Side-chain swaps in a nanobody directed at YgiN

The target is the putative quinol monooxygenase YgiN from Planctomycetia.

Target sequence: MIHVIATITLHPGVREPYLEVFRWVTPLVRAEAGCIEYQATIDVPTTIAVQDGPHDNVVTVVEKWESVEALYAHSATSHMTEYREKVKNFVTGVKLVVSQAAF

Starting nanobody, numbered sequentially along the chain: QVQLVESGGGLVQAGGSLRLSCAASGFTVSDNYVGWYRQAPGKQRELVAAIFSLSKTYYADFVEGRFTISRGNAKNTVYLQMNSLSVEDTAVYYCATTKPKSGWSAEVYWGQGTQVTVSS

Folding the sequences together gives this model.
Amino acid sequence: MIHVIATITLHPGVREPYLEVFRWVTPLVRAEAGCIEYQATIDVPTTIAVQDGPHDNVVTVVEKWESVEALYAHSATSHMTEYREKVKNFVTGVKLVVSQAAF
Amino acid sequence: QVQLVESGGGLVQAGGSLRLSCAASGFTVSDNYVGWYRQAPGKQRELVAAIFSLSKTYYADFVEGRFTISRGNAKNTVYLQMNSLSVEDTAVYYCATTKPKSGWSAEVYWGQGTQVTVSS
Repeated sequence: MIHVIATITLHPGVREPYLEVFRWVTPLVRAEAGCIEYQATIDVPTTIAVQDGPHDNVVTVVEKWESVEALYAHSATSHMTEYREKVKNFVTGVKLVVSQAAF
Repeated sequence: QVQLVESGGGLVQAGGSLRLSCAASGFTVSDNYVGWYRQAPGKQRELVAAIFSLSKTYYADFVEGRFTISRGNAKNTVYLQMNSLSVEDTAVYYCATTKPKSGWSAEVYWGQGTQVTVSS
């Protein structure tokens, strides 16, 4: 089992149209072999001093996959190719963290 | 150095038209994102229209076909043609561009803004 945190940075003000595309692709991803969790999230304002944000132009995608091989297969699906084409104009950057339980 | 200078704002009667200009320096408008934004008193700044590489465009729902974003590459300028204006369009209008800062973040550069006032 692996955890994936994707940080998607967007042009100012385009988060809503970006999330509409993500809403369309989400059930397709969740139906993939080896997908355990796949959820777009947005920042929540808090009073926690060390919180980075909230940022109105960021979407954090929280994922779990059975294996790195399942993650590779995910990136190669036709719906992910279509997703990337649909969002390319909204996205300014992507950061990916792939990790496993330390214990 | 990236700079953006808006012009073309003013006072107009409802139903009227204005053309806003965003003159750019330090980058080429043909290769970069440019967005028009607005901020009414007491409201948050909101996206109005954007133009991307390859001249793909996006319009906020409230535009309802009334506005058109375009490029003038010879003048390195992005325009917002605003038609059928209503009092709800009264705001300071800003243009902005983004530059990648690293593979996963970006800097936003704003112009100073131009006032649009629509009278009934």

All structures and binding effects here are computed rather than measured, and may be mistaken.

The first variant swaps Ser53 to Gly in the nanobody's CDR2 and is expected to reduce affinity greatly. Ser53 only grazes the target's Asn89, yet the variant has no reliable bound position. So marginal a contact does not explain the loss, though glycine may loosen the loop.

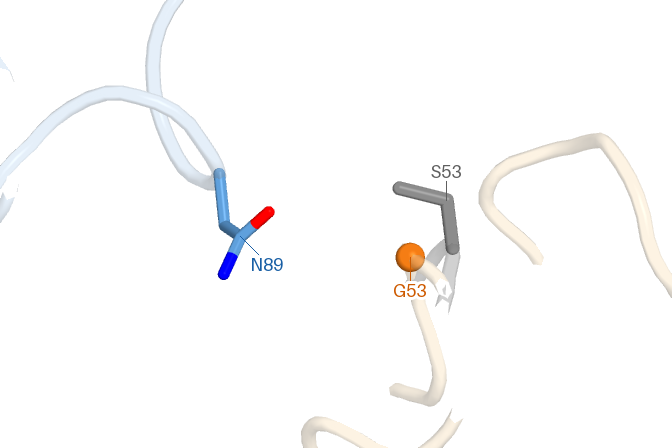
Ser53 to Gly is overlaid on the earlier pose, with the old side chain gray, the new one orange and target Asn89 blue. Throughout, dashed lines are the polar contacts of just the one model drawn; a bond that most other predictions lack is treated as absent in the text.

Swapping Tyr33 to Phe in CDR1 is predicted to be helpful, and this variant becomes the working design. Either ring rests against the target's His11, while the binder's Thr98 gains contact with target Pro12. Removing the hydroxyl may let this patch fit more closely.

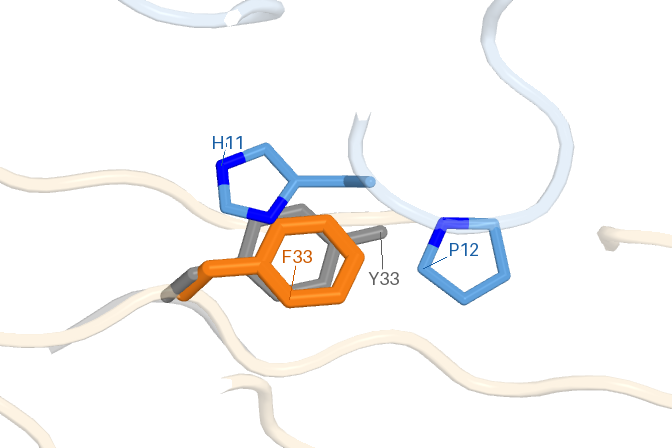
Tyr33 to Phe is shown beside target His11 and Pro12.

For Phe33 to Tyr, Lys56 to Ser and Ala106 to Pro together, the predicted effect is strongly negative. The original residues respectively meet the target's His11, brush Asn89 and touch Thr92. The variant cannot be placed with confidence, and although it undoes the helpful swap at 33, the other changes may share the blame.

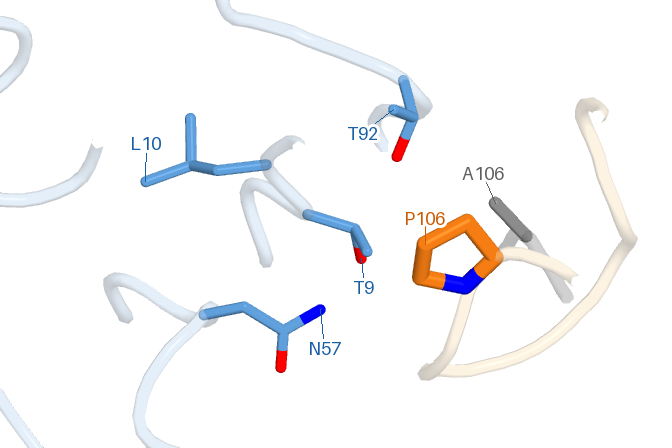
Ala106 to Pro is shown with target Thr9, Leu10, Asn57 and Thr92.

Val108 to Thr in CDR3 is predicted to be harmless but no improvement, so valine stays. Both branched side chains lie against the target's Pro12, which suggests that shape matters more here than polarity. The binder's Thr98 meanwhile trades target Pro12 for Thr92.

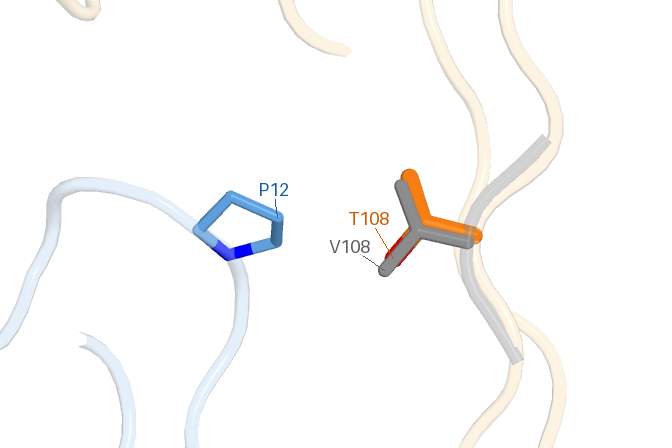
Val108 to Thr appears next to target Pro12.

Combining Phe33 to Tyr, Phe52 to Gly and Ser105 to Gly is expected to reduce affinity sharply, and no dependable complex emerges. Phe52 in CDR2 spans the target's His11, Asn89 and Phe90, whereas Ser105 scarcely reaches target Thr9. Losing that broad ring is a plausible cause, though it is not tested alone.

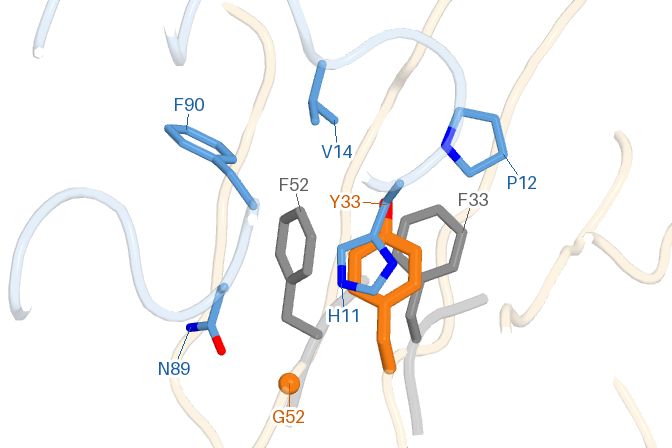
Phe33 to Tyr and Phe52 to Gly are shown with target His11, Pro12, Val14, Asn89 and Phe90.

A CDR3 variant with Trp104 to Tyr and Ala106 to Arg is predicted to be very harmful. Trp104 lies along the target's Val94 and Lys95 and makes a backbone hydrogen bond to Thr9, while Ala106 meets target Thr92. With a smaller ring and a long, charged side chain in their places, the binding mode is uncertain, and neither swap can be singled out.

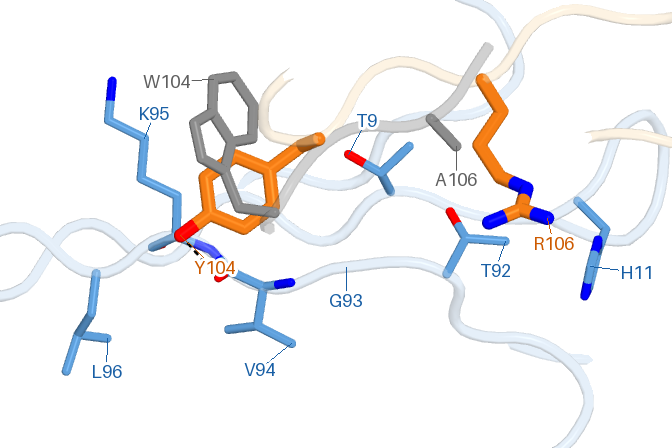
Trp104 to Tyr and Ala106 to Arg appear among target residues including Thr9, Thr92, Val94 and Lys95.

Ala106 to Pro alone has a negative predicted effect. Proline keeps the contact with the target's Thr92 and adds Thr9, so lost contacts are not the explanation. Its rigid backbone may suit CDR3 poorly.

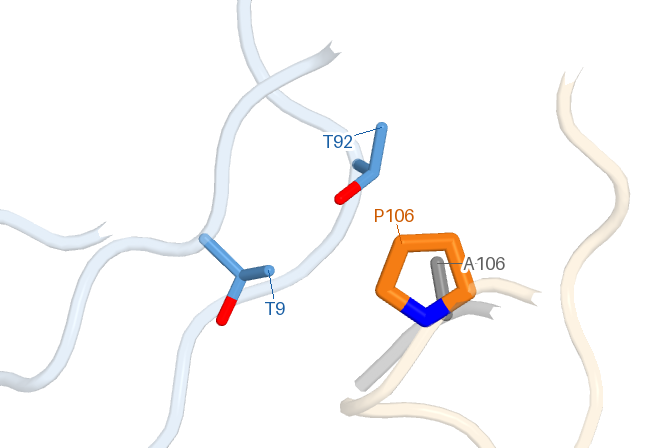
Ala106 to Pro is drawn with target Thr9 and Thr92.

Swapping Phe52 to Leu, Ser53 to Glu and Thr98 to Leu is expected to reduce affinity greatly, and leaves the nanobody without a credible placement. Thr98 in CDR3 hydrogen-bonds to the target's His11, which a leucine side chain cannot do. Losing the ring at 52 or adding a charge near target Asn89 could also contribute.

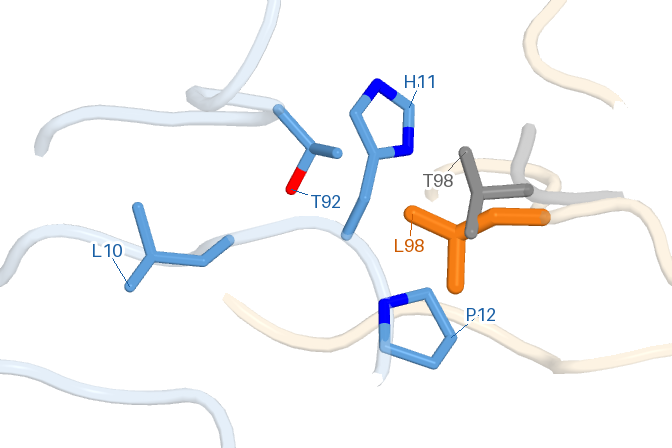
Thr98 to Leu is shown with target Leu10, His11, Pro12 and Thr92.

The predicted effect of Phe33 to His, Tyr58 to Met and Trp104 to His is strongly negative. These rings respectively cover the target's His11, Pro17, and Val94 with Lys95. Smaller or more flexible replacements may weaken all of these patches, but the new contacts cannot be resolved.

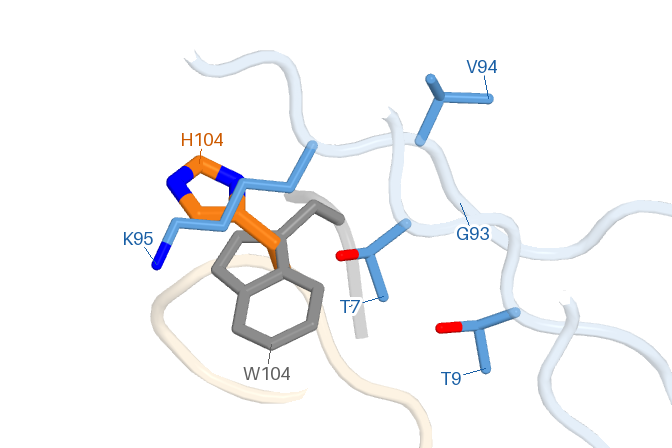
Trp104 to His is overlaid on the earlier pose beside target Thr7, Thr9, Gly93, Val94 and Lys95.

Phe33 to Ile with Ala106 to Ser is predicted to be very harmful, and yields no trustworthy arrangement. Isoleucine lacks the flat face that phenylalanine offers the target's His11, and serine brings a hydroxyl toward target Thr92; either could matter. The working design still carries only Tyr33 to Phe.

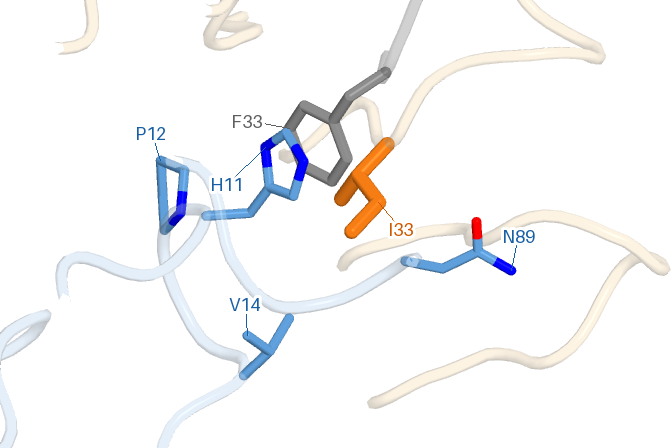
Phe33 to Ile appears with target His11, Pro12, Val14 and Asn89.

Thr98 to Asp with Ala106 to Arg is expected to enhance affinity, and both enter the working design. Asp98 preserves the hydrogen bond to the target's His11 and the contact with Pro12, while Arg106 still meets target Thr92. Elsewhere, the binder's Phe33, Lys56 and Tyr58 settle against target Pro12, Asn89 and Phe90 respectively, although Trp104 loses its backbone bond to target Thr9. A carboxylate may partner histidine better, but the gain belongs to the pair. Arginine at 106 is evidently acceptable in this setting.

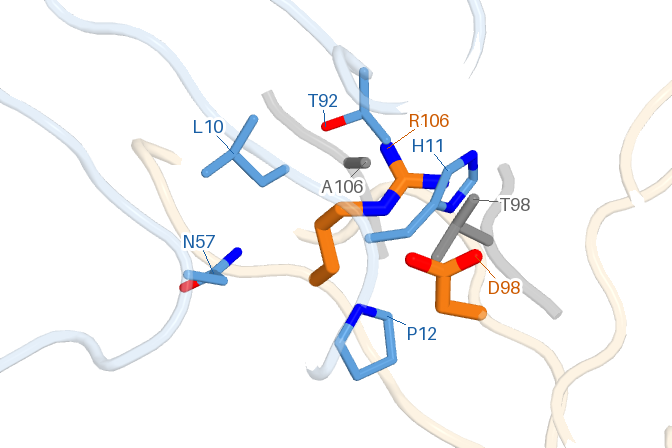
Thr98 to Asp and Ala106 to Arg are shown with target Leu10, His11, Pro12, Asn57 and Thr92.

For Phe33 to Asn, Lys56 to Gln and Tyr58 to Met, the predicted effect is strongly negative. These are the binder positions that have just gained contacts, and the variant finds no convincing fit. Removing the rings that cover the target's His11, Pro12, Pro17 and Phe90 probably costs nonpolar contact.

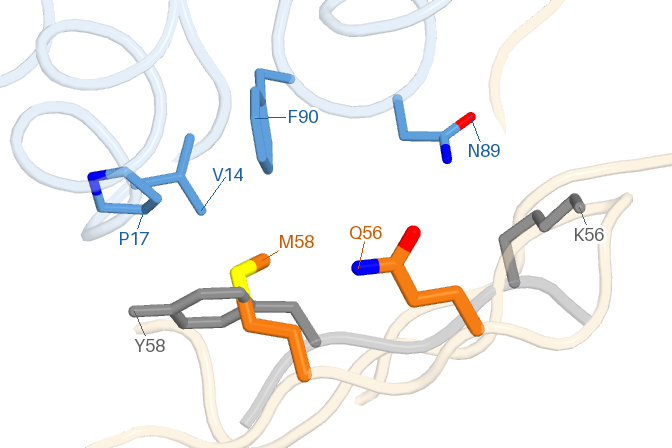
Tyr58 to Met and Lys56 to Gln are drawn with target Val14, Pro17, Asn89 and Phe90.

Arg106 to Phe alone is expected to reduce affinity greatly. Arginine lies against the target's Thr92, whereas the variant's contacts cannot be assigned reliably. A rigid, bulky ring may fit this rather polar patch less well than a small or flexible side chain.

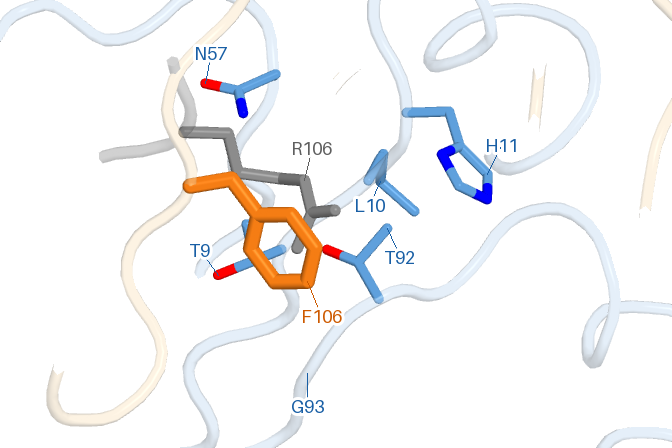
Arg106 to Phe appears among target residues including Thr9, Asn57 and Thr92.

Together, Leu54 to Gly, Tyr58 to Phe and Trp104 to Tyr are predicted to be helpful, and all join the working design. Position 54 has no lasting target contact before or after. Phe58 retains the target's Pro17 and Phe90, suggesting that the hydroxyl is dispensable on this nonpolar surface. Tyr104 keeps target Thr7 and Lys95 but gives up the contact with Thr9 and the hydrogen bond to Asp52 that tryptophan makes in the preceding design. These contacts do not explain the gain or identify its source.

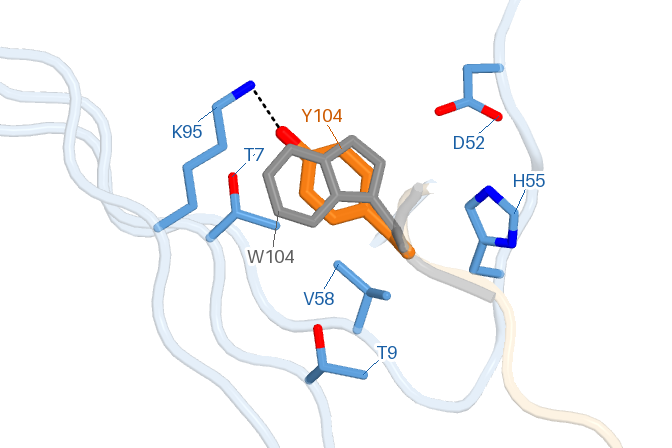
Trp104 to Tyr is shown with target Thr7, Thr9, Asp52, His55, Val58 and Lys95.

The variant with Phe33 to Tyr, Phe58 to Tyr and Arg106 to Gln has a negative predicted effect and is set aside. Tyr33 hydrogen-bonds to the backbone of the target's Pro12 instead of resting against that residue, and Tyr58 loses target Phe90. Gln106 exchanges arginine's contacts with target Thr9 and Thr92 for a hydrogen bond to Asn57. The new polar bonds apparently fail to repay the lost packing.

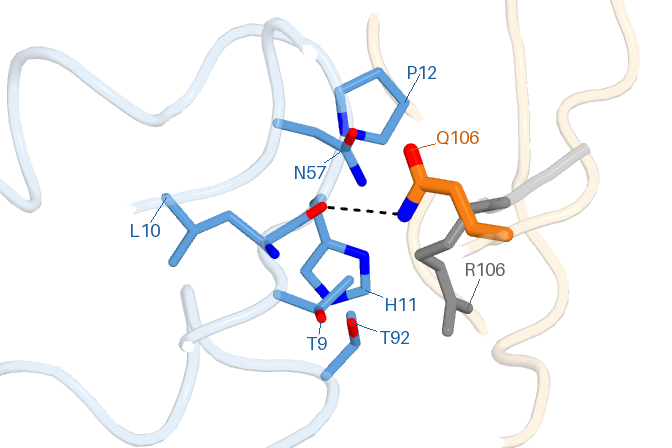
Arg106 to Gln is drawn among target residues including Thr9, Asn57 and Thr92.

Phe52 to Ser with Ser105 to His is predicted to be very harmful, and neither is kept. Ser52 touches and hydrogen-bonds to the target's Asn89 but no longer reaches His11 or Phe90, although the binder's Phe33 gains target Val14. Position 105 only skims target His55 in either form, so the missing ring is the likelier cause.

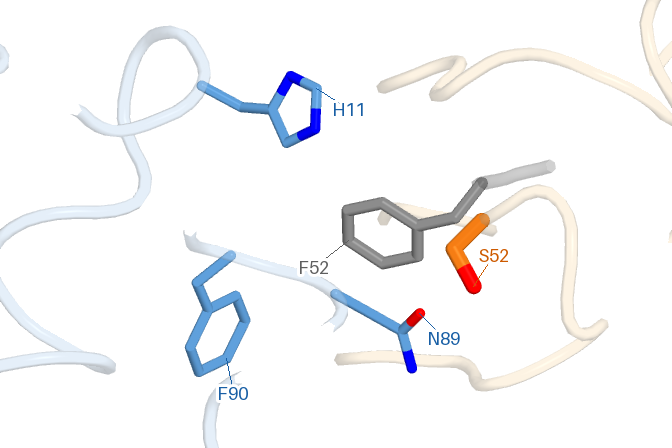
Phe52 to Ser is shown beside target His11, Asn89 and Phe90.

The best design overall carries Tyr33 to Phe, Leu54 to Gly, Tyr58 to Phe, Thr98 to Asp, Trp104 to Tyr and Ala106 to Arg. It is predicted to bind far better than the starting nanobody, with moderate confidence in the modelled interface.

Final sequence: QVQLVESGGGLVQAGGSLRLSCAASGFTVSDNFVGWYRQAPGKQRELVAAIFSGSKTFYADFVEGRFTISRGNAKNTVYLQMNSLSVEDTAVYYCATDKPKSGYSREVYWGQGTQVTVSS

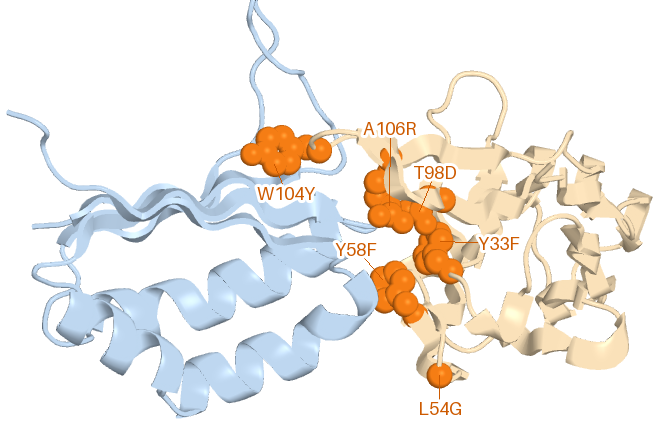
The whole final complex is shown with the target pale blue, the binder pale orange and the changed side chains as orange spheres.

The predictions favor a binder that surrounds the target's His11 and Pro12, using phenylalanine at 33, a hydrogen-bonding partner such as aspartate at 98, and valine or threonine at 108. The unvaried framework residues Tyr37 and Leu47 add support at target Pro12 and Gly13. Phenylalanines at binder positions 52 and 58 extend the interface over target Asn89, Phe90 and Pro17. In CDR3, the favored combination places tyrosine at 104 against target Thr7 and Lys95, and arginine at 106 against target Thr9 and Thr92, though several of these preferences rest on combined swaps.

The predictions argue against glycine at binder position 53 and proline or phenylalanine at 106. Less directly, they also disfavor removing the six-membered rings at 33, 52 and 58, or trading close packing for new hydrogen bonds.